# Substitutions in a nanobody designed against Signal-transducing adaptor protein 1

The target is isoform 2 of Signal-transducing adaptor protein 1.

Target sequence: MMAKKPPKPAPRRIFQERLKITALPLYFEGFLLVKRSDHQEYKHYWTELRGTTLFFYTDKKSTIYVGKLDIIDLVCLTGQHSTEKNCAKFTLVLPKEEVHVKTENTESGEEWRGFILTVTEVIRFPL

Starting nanobody, numbered sequentially: DVQLVESGGGLVQPGGSLRLSCAASESISGILFLAWYRQGPGEQRELVAVITSGGTIIYADSVKGRFTISRDNAKNMVYLLMSNLRPEDTAVYYCNRLGAEPWGQGTQVTVSS

In silico complex, binder last:
Amino acid sequence: MMAKKPPKPAPRRIFQERLKITALPLYFEGFLLVKRSDHQEYKHYWTELRGTTLFFYTDKKSTIYVGKLDIIDLVCLTGQHSTEKNCAKFTLVLPKEEVHVKTENTESGEEWRGFILTVTEVIRFPL
Amino acid sequence: DVQLVESGGGLVQPGGSLRLSCAASESISGILFLAWYRQGPGEQRELVAVITSGGTIIYADSVKGRFTISRDNAKNMVYLLMSNLRPEDTAVYYCNRLGAEPWGQGTQVTVSS
């Protein structure tokens, strides 16, 4: 039996979509504060970096993302300095938007930056 | 600041193998990301392989299945084993903390018959 009654058109599709997402290699995960170009404030997400895509969830237990960002075309990362609250703050510069990020702490900040640079093959450039 | 010194480059025939070494001036056990890069003639430096302290390994598509990165924390060494070498692998190879300055002098690998 499907997990849910079919009057909702999404249950089988959601299950198959979840299978596709979980087949991607998971490189890193954690809470991030994220501000996208069409938002005025940072939003708190449980975030997974899978393949070259960041998937944003409302909480750690959610299985359905509320947003995603493919970063394969990342131009650069900026703002590598963090002296506040032991966290990292940086910006993903993409061809069509800038995405601002605050991490939970300096250590996770280094891991986030490292994996993002690795999967996009972005070499550090002059800012 | 940790210094990373590359060695082991040389002239090799197509299809041959070569192992590059990277000696660190300090303990590498706490270094999260260690990488090999390469720069061919007239080209930009490109990422070849990454190994994390947690054991995650990632390769550029052009070298998958032919190159193997490893780290030996006890010896403070990073290695790149290159197999089935091709002329397009000709480059200066650099060991680095994921693009951090300064870069070492690198080690030249030349693949030519």
């Amino acid at each position: 039996m499907m997990a849910k009654k079919p009057p909702k058109p999404a249950p089988r599709r959601i299950f198959q979509e979840r299978l596709k997402i979980t087949a991607l290699p998971l490189y890193f995960e954690g809470f991030l504060l994220v501000k996208r170009s069409d938002h005025q404030e940072y939003k708190h997400y449980w975030t997974e970096l899978r393949g070259t895509t960041l998937f944003f969830y409302t909480d750690k237990k959610s299985t359905i993302y509320v947003g995603k960002l493919d970063i394969i075309d990342l131009v650069c990362l900026t703002g590598q300095h963090s002296t506040e609250k032991n966290c990292a703050k940086f910006t993903l510069v993409l061809p069509k938007e800038e995405v601002h990020v605050k991490t939970e702490n300096t250590e996770s900040g280094e891991e986030w930056r490292g994996f993002i640079l690795t999967v996009t093959e972005v070499i550090r450039f002059p800012l | 600041d940790v210094q990373l010194v590359e060695s082991g480059g040389g002239l090799v025939q197509p299809g041959g193998s070569l192992r590059l070494s990277c000696a660190a001036s300090e303990s590498i056990s706490g270094i999260l990301f260690l990488a090999w890069y390469r720069q061919g003639p007239g080209e930009q430096r490109e990422l070849v392989a990454v190994i994390t302290s947690g054991g995650t390994i990632i390769y550029a598509d052009s070298v998958k299945g032919r190159f193997t990165i490893s780290r030996d924390n006890a010896k403070n060494m990073v290695y790149l084993l290159m197999s089935n070498l091709r002329p397009e692998d000709t480059a200066v190879y650099y060991c680095n903390r994921l693009g951090a300055e300064p870069w070492g002098q690198g080690t030249q690998v030349t693949v030519s018959s």

All structures and outcomes are computed rather than measured, so each binding effect is a prediction.

## Round 1: L32F and E101R

In the nanobody, L32 of CDR1 rests against target E110, while E101 of CDR3 has no consistent partner. The bottom line on L32F with E101R is much poorer predicted binding. The variant cannot be placed reliably on the target, and neither substitution can be singled out. The starting design remains the baseline.

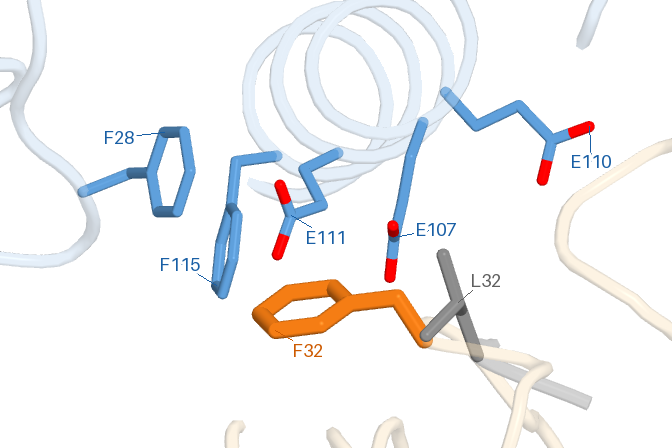
L32F near target E110 and E111, with the old side chain gray, the new one orange and target residues blue. Throughout, dashed lines are the polar contacts of just the one model drawn; the description keeps to bonds found in a majority of the models.

## Round 2: L98S

L98S replaces a CDR3 leucine lying against G114 and L117 of a target helix. Computed binding is much weaker, with no dependable pose, and the baseline stands. Serine is probably too short to cover the surface that the glycine leaves open.

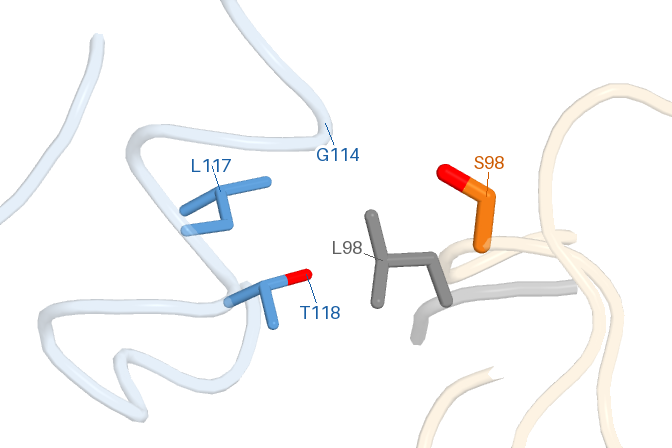
L98S overlaid on the baseline pose, beside target G114, L117 and T118.

## Round 3: F33Q and G99N

F33 of CDR1 covers target E111, G114 and F115, and G99 of CDR3 grazes target R124. Applied to the baseline, F33Q with G99N is predicted to strongly disfavor binding and is discarded. No clear binding mode emerges. Losing the aromatic ring may be responsible, but that change is not isolated.

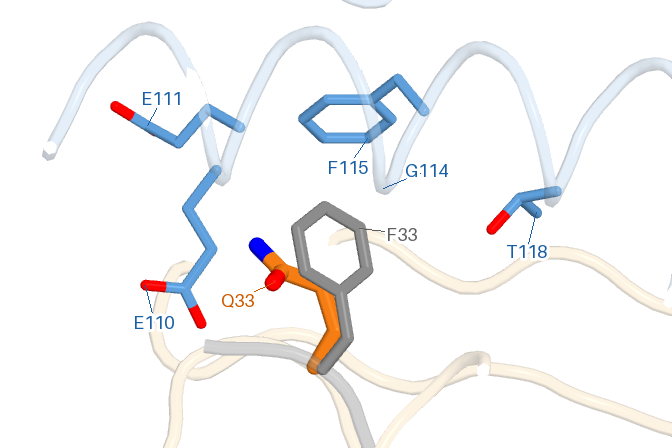
F33Q overlaid on the baseline pose, beside target E111, G114 and F115.

## Round 4: I58L and A100G

I58 of CDR2 contacts target Y27, F115 and T118, while A100 of CDR3 brushes target R124. For I58L with A100G, the prediction is far poorer binding, so the baseline holds. The modelled placement is too uncertain for contacts to explain the loss.

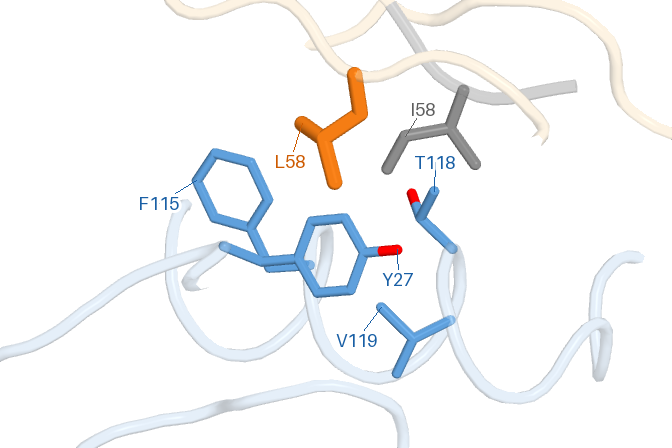
I58L with target Y27, F115, T118 and V119.

## Round 5: G99D

G99D puts an acid in CDR3 where glycine only skims target R124. Computed binding is tighter, and the variant becomes the baseline. D99 forms a salt bridge with target R113 and leans on target L117. The gain plausibly comes from pairing a charge that glycine could not.

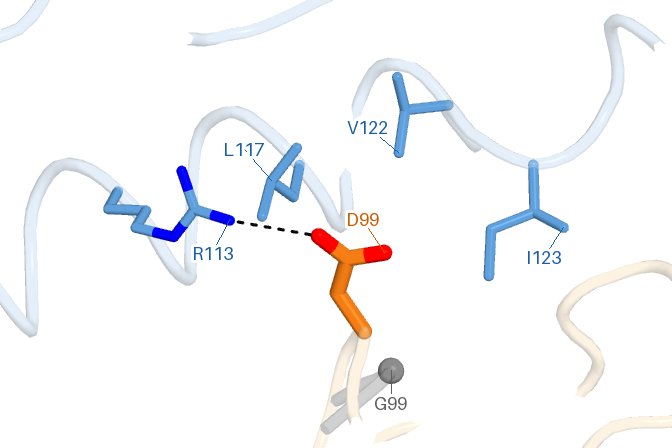
G99D with target R113, L117, V122 and I123.

## Round 6: F33L and V50H

Nanobody F33 sits over target E111, G114 and F115, and V50 of CDR2 meets target T118. Together, F33L and V50H are expected to disfavor binding heavily, and neither is kept. The complex has no reliable arrangement. Reduced cover of the helix or crowding by the polar histidine could each contribute.

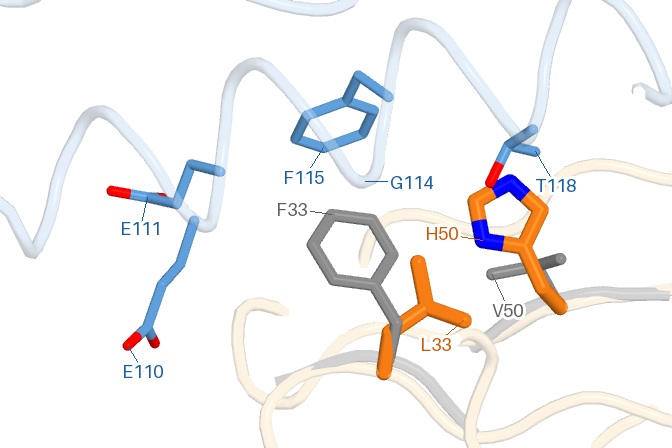
F33L and V50H overlaid on the baseline pose, near target G114, F115 and T118.

## Round 7: L32I and L98F

Nanobody L32 touches target E110, and nanobody L98 now touches only target G114. The verdict on L32I with L98F is much poorer predicted binding, leaving the baseline unchanged. No trustworthy pose results. Both side chains stay hydrophobic, which suggests that shape matters at one or both sites.

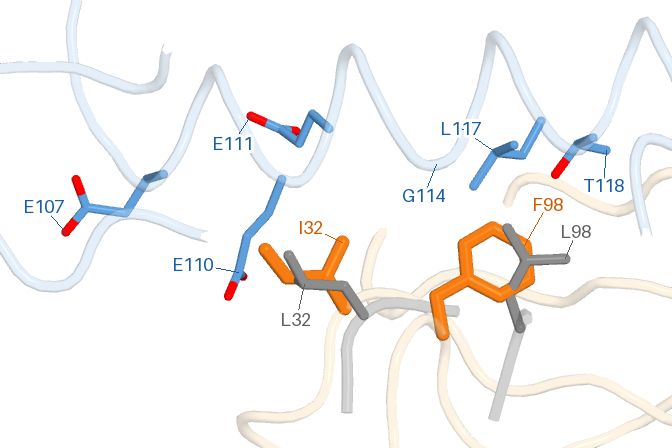
L32I and L98F with target E110, G114, L117 and T118.

## Round 8: F33Y and D99S

F33Y adds a hydroxyl to the ring facing target E111, G114 and F115, while D99S replaces the aspartate contacting target R113 and L117. Computed binding is far weaker, and the pair is dropped. The pose is unresolved, but burying a hydroxyl and giving up a salt bridge are both possible costs.

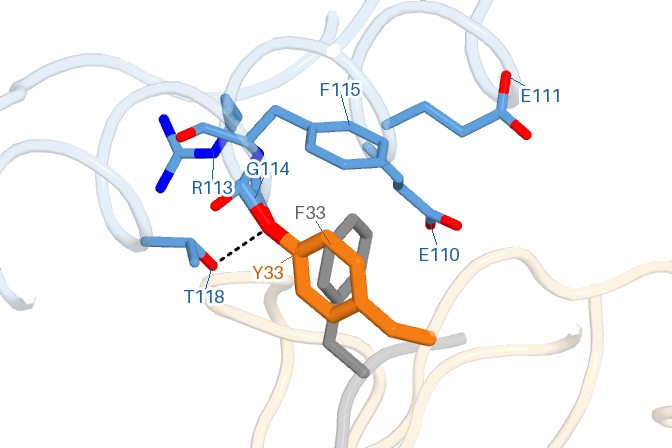
F33Y with target E111, R113, G114 and F115.

## Round 9: T52H and I58L

In CDR2, T52 lies against target F115, and I58 against target Y27, F115 and T118. Applied to the baseline, T52H with I58L is predicted to favor binding, and both carry forward.

H52 retains target F115 and adds packing and a hydrogen bond with target E111, which nanobody L32 now also reaches. L58 keeps target Y27 and T118 but loses F115. A ring that can donate a hydrogen bond seems suited to neighboring acidic and aromatic residues, although the substitutions are not separated here.

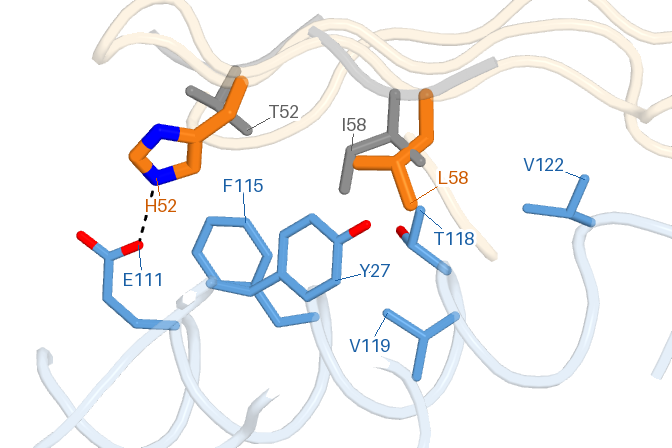
T52H and I58L with target Y27, E111, F115 and T118.

## Round 10: L32F and F33N

In CDR1, L32 contacts target E110 and E111, and F33 contacts target E111, G114 and F115. The upshot of L32F with F33N is much poorer predicted binding, and the baseline is retained. No credible pose is found. A ring at position 32 apparently cannot stand in for one at 33, and may itself fit badly.

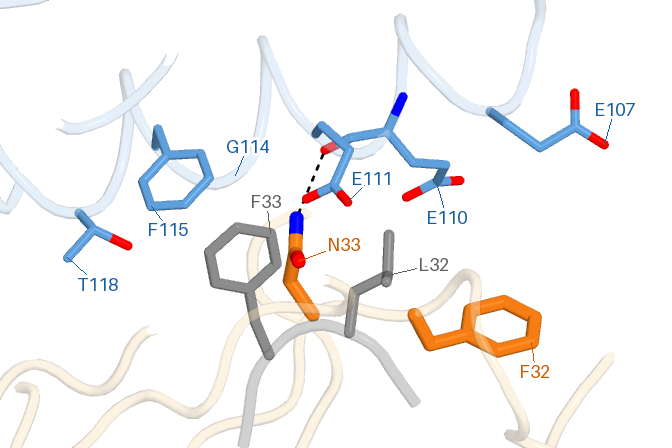
L32F and F33N with target E110, E111, G114 and F115.

## Round 11: Y59S and L98K

Y59 of CDR2 makes marginal contact with target V122, and L98 of CDR3 rests on target G114. Computed binding for Y59S with L98K is essentially unaltered, so the baseline stays.

The nanobody shifts, with S59 still skimming target V122. K98 lies along target T118 and forms a salt bridge with target E121, and nanobody L58 gains target F115. However, nanobody D99 lets go of target R113 and L117, so one charge pair appears to be traded for another.

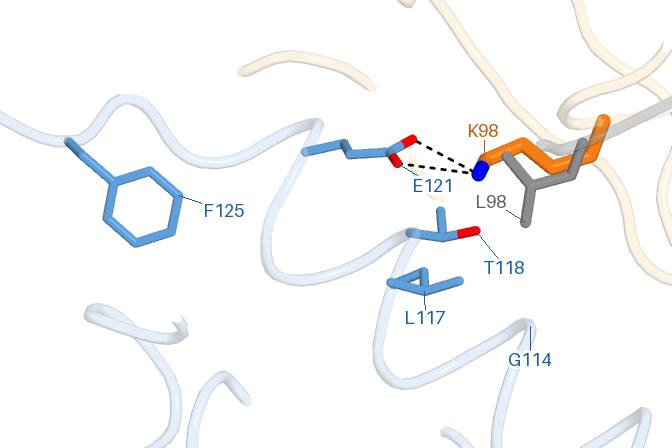
L98K with target G114, L117, T118 and E121.

## Round 12: T56V and L58Y

In CDR2, T56 touches target F115, and L58 touches target Y27 and T118. Introducing T56V with L58Y is predicted to favor binding, giving a new baseline.

In an adjusted pose, V56 spans target Y27 and F115. Y58 keeps the leucine's partners and extends to target V119 and E121, hydrogen bonding to the latter. Framework Y37 and L47 pick up target I123 and T118, respectively. Broader nonpolar contact and the new hydrogen bond may both help.

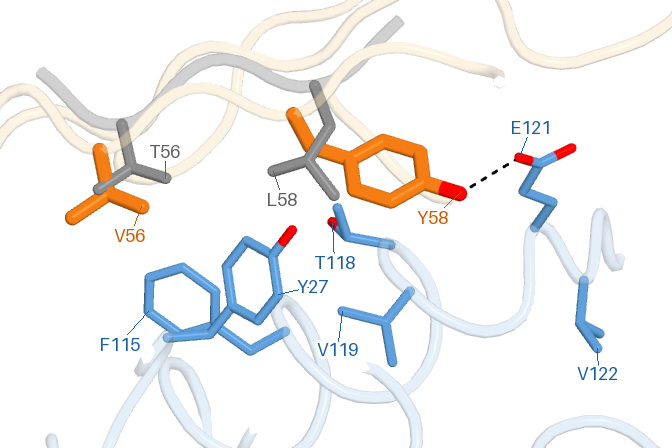
T56V and L58Y with target Y27, F115, V119 and E121.

## Round 13: H52T and V56I

Nanobody H52 hydrogen bonds to target E111 and touches target F115, while nanobody V56 meets target Y27 and F115. The bottom line on H52T with V56I is poorer predicted binding, and neither is adopted. The new residues preserve the aromatic contacts, but the hydrogen bond disappears and nanobody L32 loses target E111. Disengagement from that glutamate is a likely cause, though isoleucine may contribute.

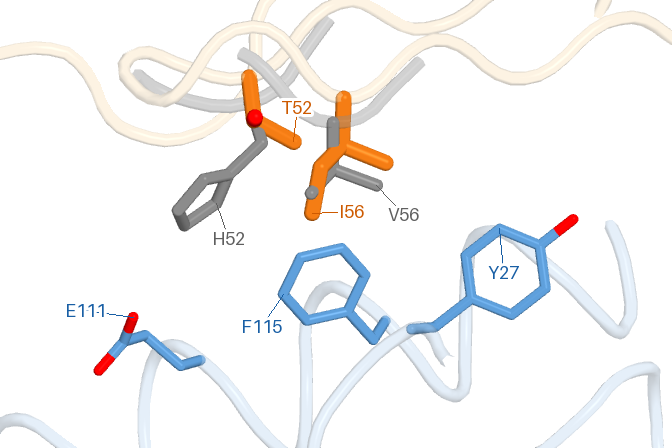
H52T and V56I with target Y27, E111 and F115.

## Round 14: H52N

H52N exchanges the ring engaging target E111 and F115 for a small amide. Computed binding is much weaker, so H52 stays. The variant finds no convincing placement. Asparagine may lack histidine's reach and flat surface, but this does not explain why the small threonine supports a pose.

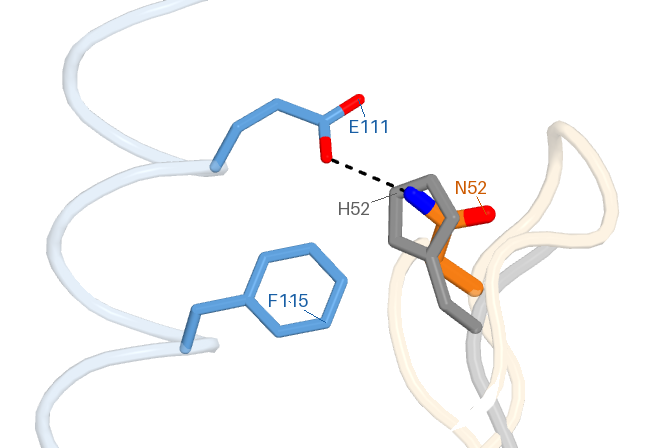
H52N with target E111 and F115.

## Round 15: Y58D

Nanobody Y58 lies across target Y27, T118, V119 and E121, with a hydrogen bond to E121. Applied to the baseline, Y58D is predicted to strongly disfavor binding and is rejected. D58 still touches target Y27 and T118 and hydrogen bonds to Y27, but loses V119 and E121. Framework L47 also leaves target T118. The short acid probably covers too little surface and may repel target E121.

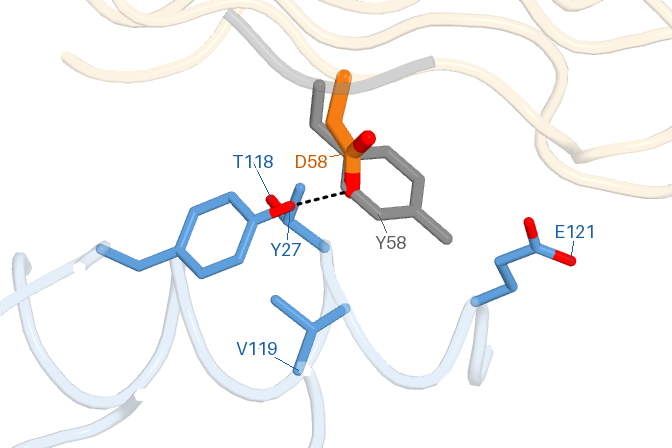
Y58D with target Y27, T118, V119 and E121.

## Round 16: Y58H

Y58H puts a smaller ring in place of the tyrosine spanning target Y27, T118, V119 and E121. On balance, predicted binding is about the same, and the baseline keeps Y58. H58 hydrogen bonds to target Y27, E121 and the backbone of T118, and rests against T118. These polar contacts may offset the reduced packing, including that lost between framework L47 and target T118.

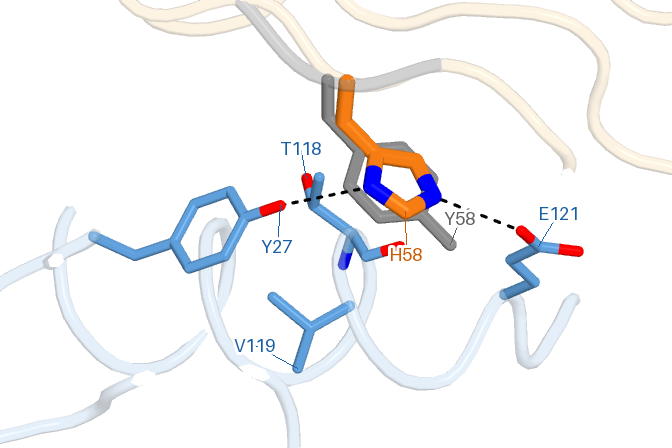
Y58H with target Y27, T118, V119 and E121.

## Round 17: F33Y and D99E

Nanobody F33 covers target E111, G114 and F115. In this baseline, nanobody D99 forms salt bridges with target R113 and R124 and lies against L117 and R124. Computed binding for F33Y with D99E is far weaker, and the pair is set aside. The pose is again uncertain. The parallel with round 8 casts suspicion on the added hydroxyl, but both rounds also replace D99.

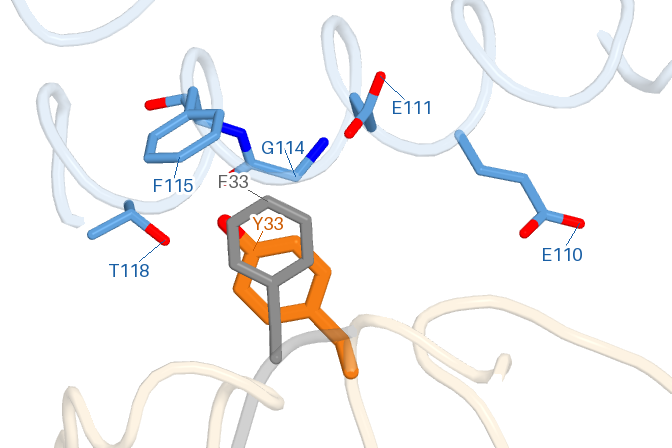
F33Y with target E111, G114, F115 and T118.

## Round 18: V50R

V50R replaces the compact CDR2 valine touching target T118. It is expected to disfavor binding sharply, so V50 remains. R50 keeps that contact and adds a hydrogen bond to it, yet nanobody L47 and D99 lose their packing against target T118 and L117, respectively. A bulky, charged side chain probably disturbs the surrounding fit.

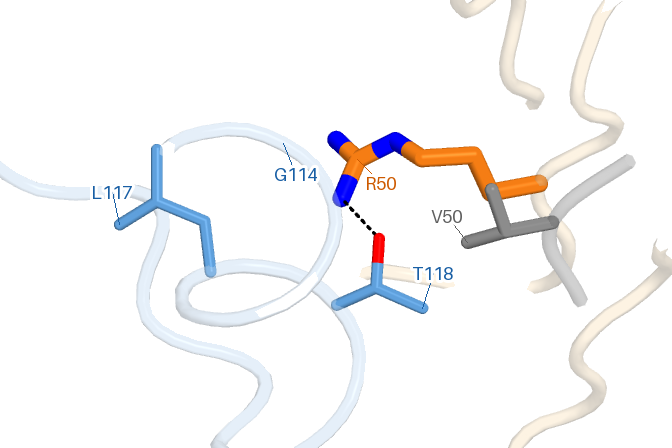
V50R with target G114, L117 and T118.

## Round 19: Y58F and L98Y

Y58F removes the hydroxyl from the tyrosine hydrogen bonded to target E121, and L98Y enlarges the residue over target G114. The predicted result is much poorer binding, and the baseline stands.

F58 contacts target Y27, F115, T118 and V119 but not E121. Y98 keeps target G114 and hydrogen bonds to T118. Nanobody F33 loses target E111, and framework L47 moves from target T118 and E121 to I123. The missing hydroxyl, the added bulk or both could be responsible.

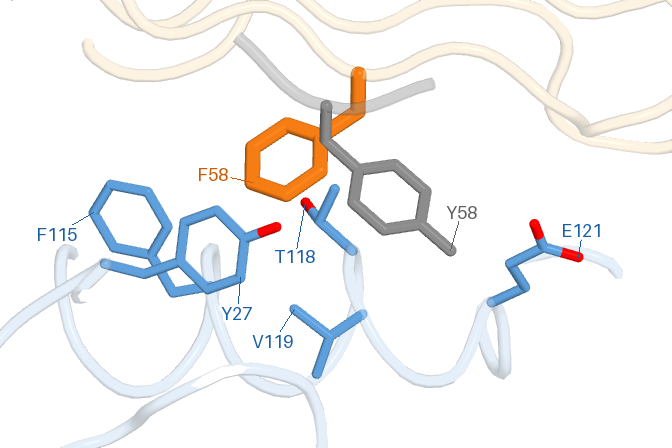
Y58F with target Y27, F115, T118, V119 and E121.

## Final design and target preferences

The best design carries T52H, T56V, I58Y and G99D. It is predicted to bind far better than the starting nanobody, with a confidently modelled interface.

Final sequence: DVQLVESGGGLVQPGGSLRLSCAASESISGILFLAWYRQGPGEQRELVAVIHSGGVIYYADSVKGRFTISRDNAKNMVYLLMSNLRPEDTAVYYCNRLDAEPWGQGTQVTVSS

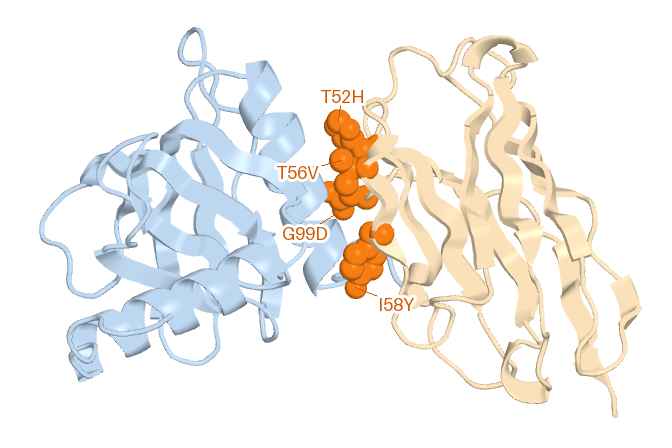
The final complex, with the target pale blue, the nanobody pale orange and side chains that differ from the start as orange spheres.

The predictions favor close nonpolar cover of the target helix around G114, F115 and T118 and of nearby Y27. The nanobody supplies it through aromatic F33, compact V50 and V56, and L47 and L98. At the margins, nanobody L32 meets target E110 and E111, Y37 meets target I123, and E101 and W103 engage target F125.

Around this patch, the predictions favor partners for the target's charges: histidine at 52 for target E111, aspartate at 99 for target R113 and R124, and a hydrogen-bonding ring at 58, either tyrosine or histidine, for target E121.

They argue against arginine at 50, asparagine at 52, aspartate at 58 and serine at 98. Every variant that replaces nanobody L32 or F33, or puts an aromatic ring at 98, also fares much worse, although these changes occur only in pairs. Overall, the predictions favor new polar contacts that preserve the surrounding packing.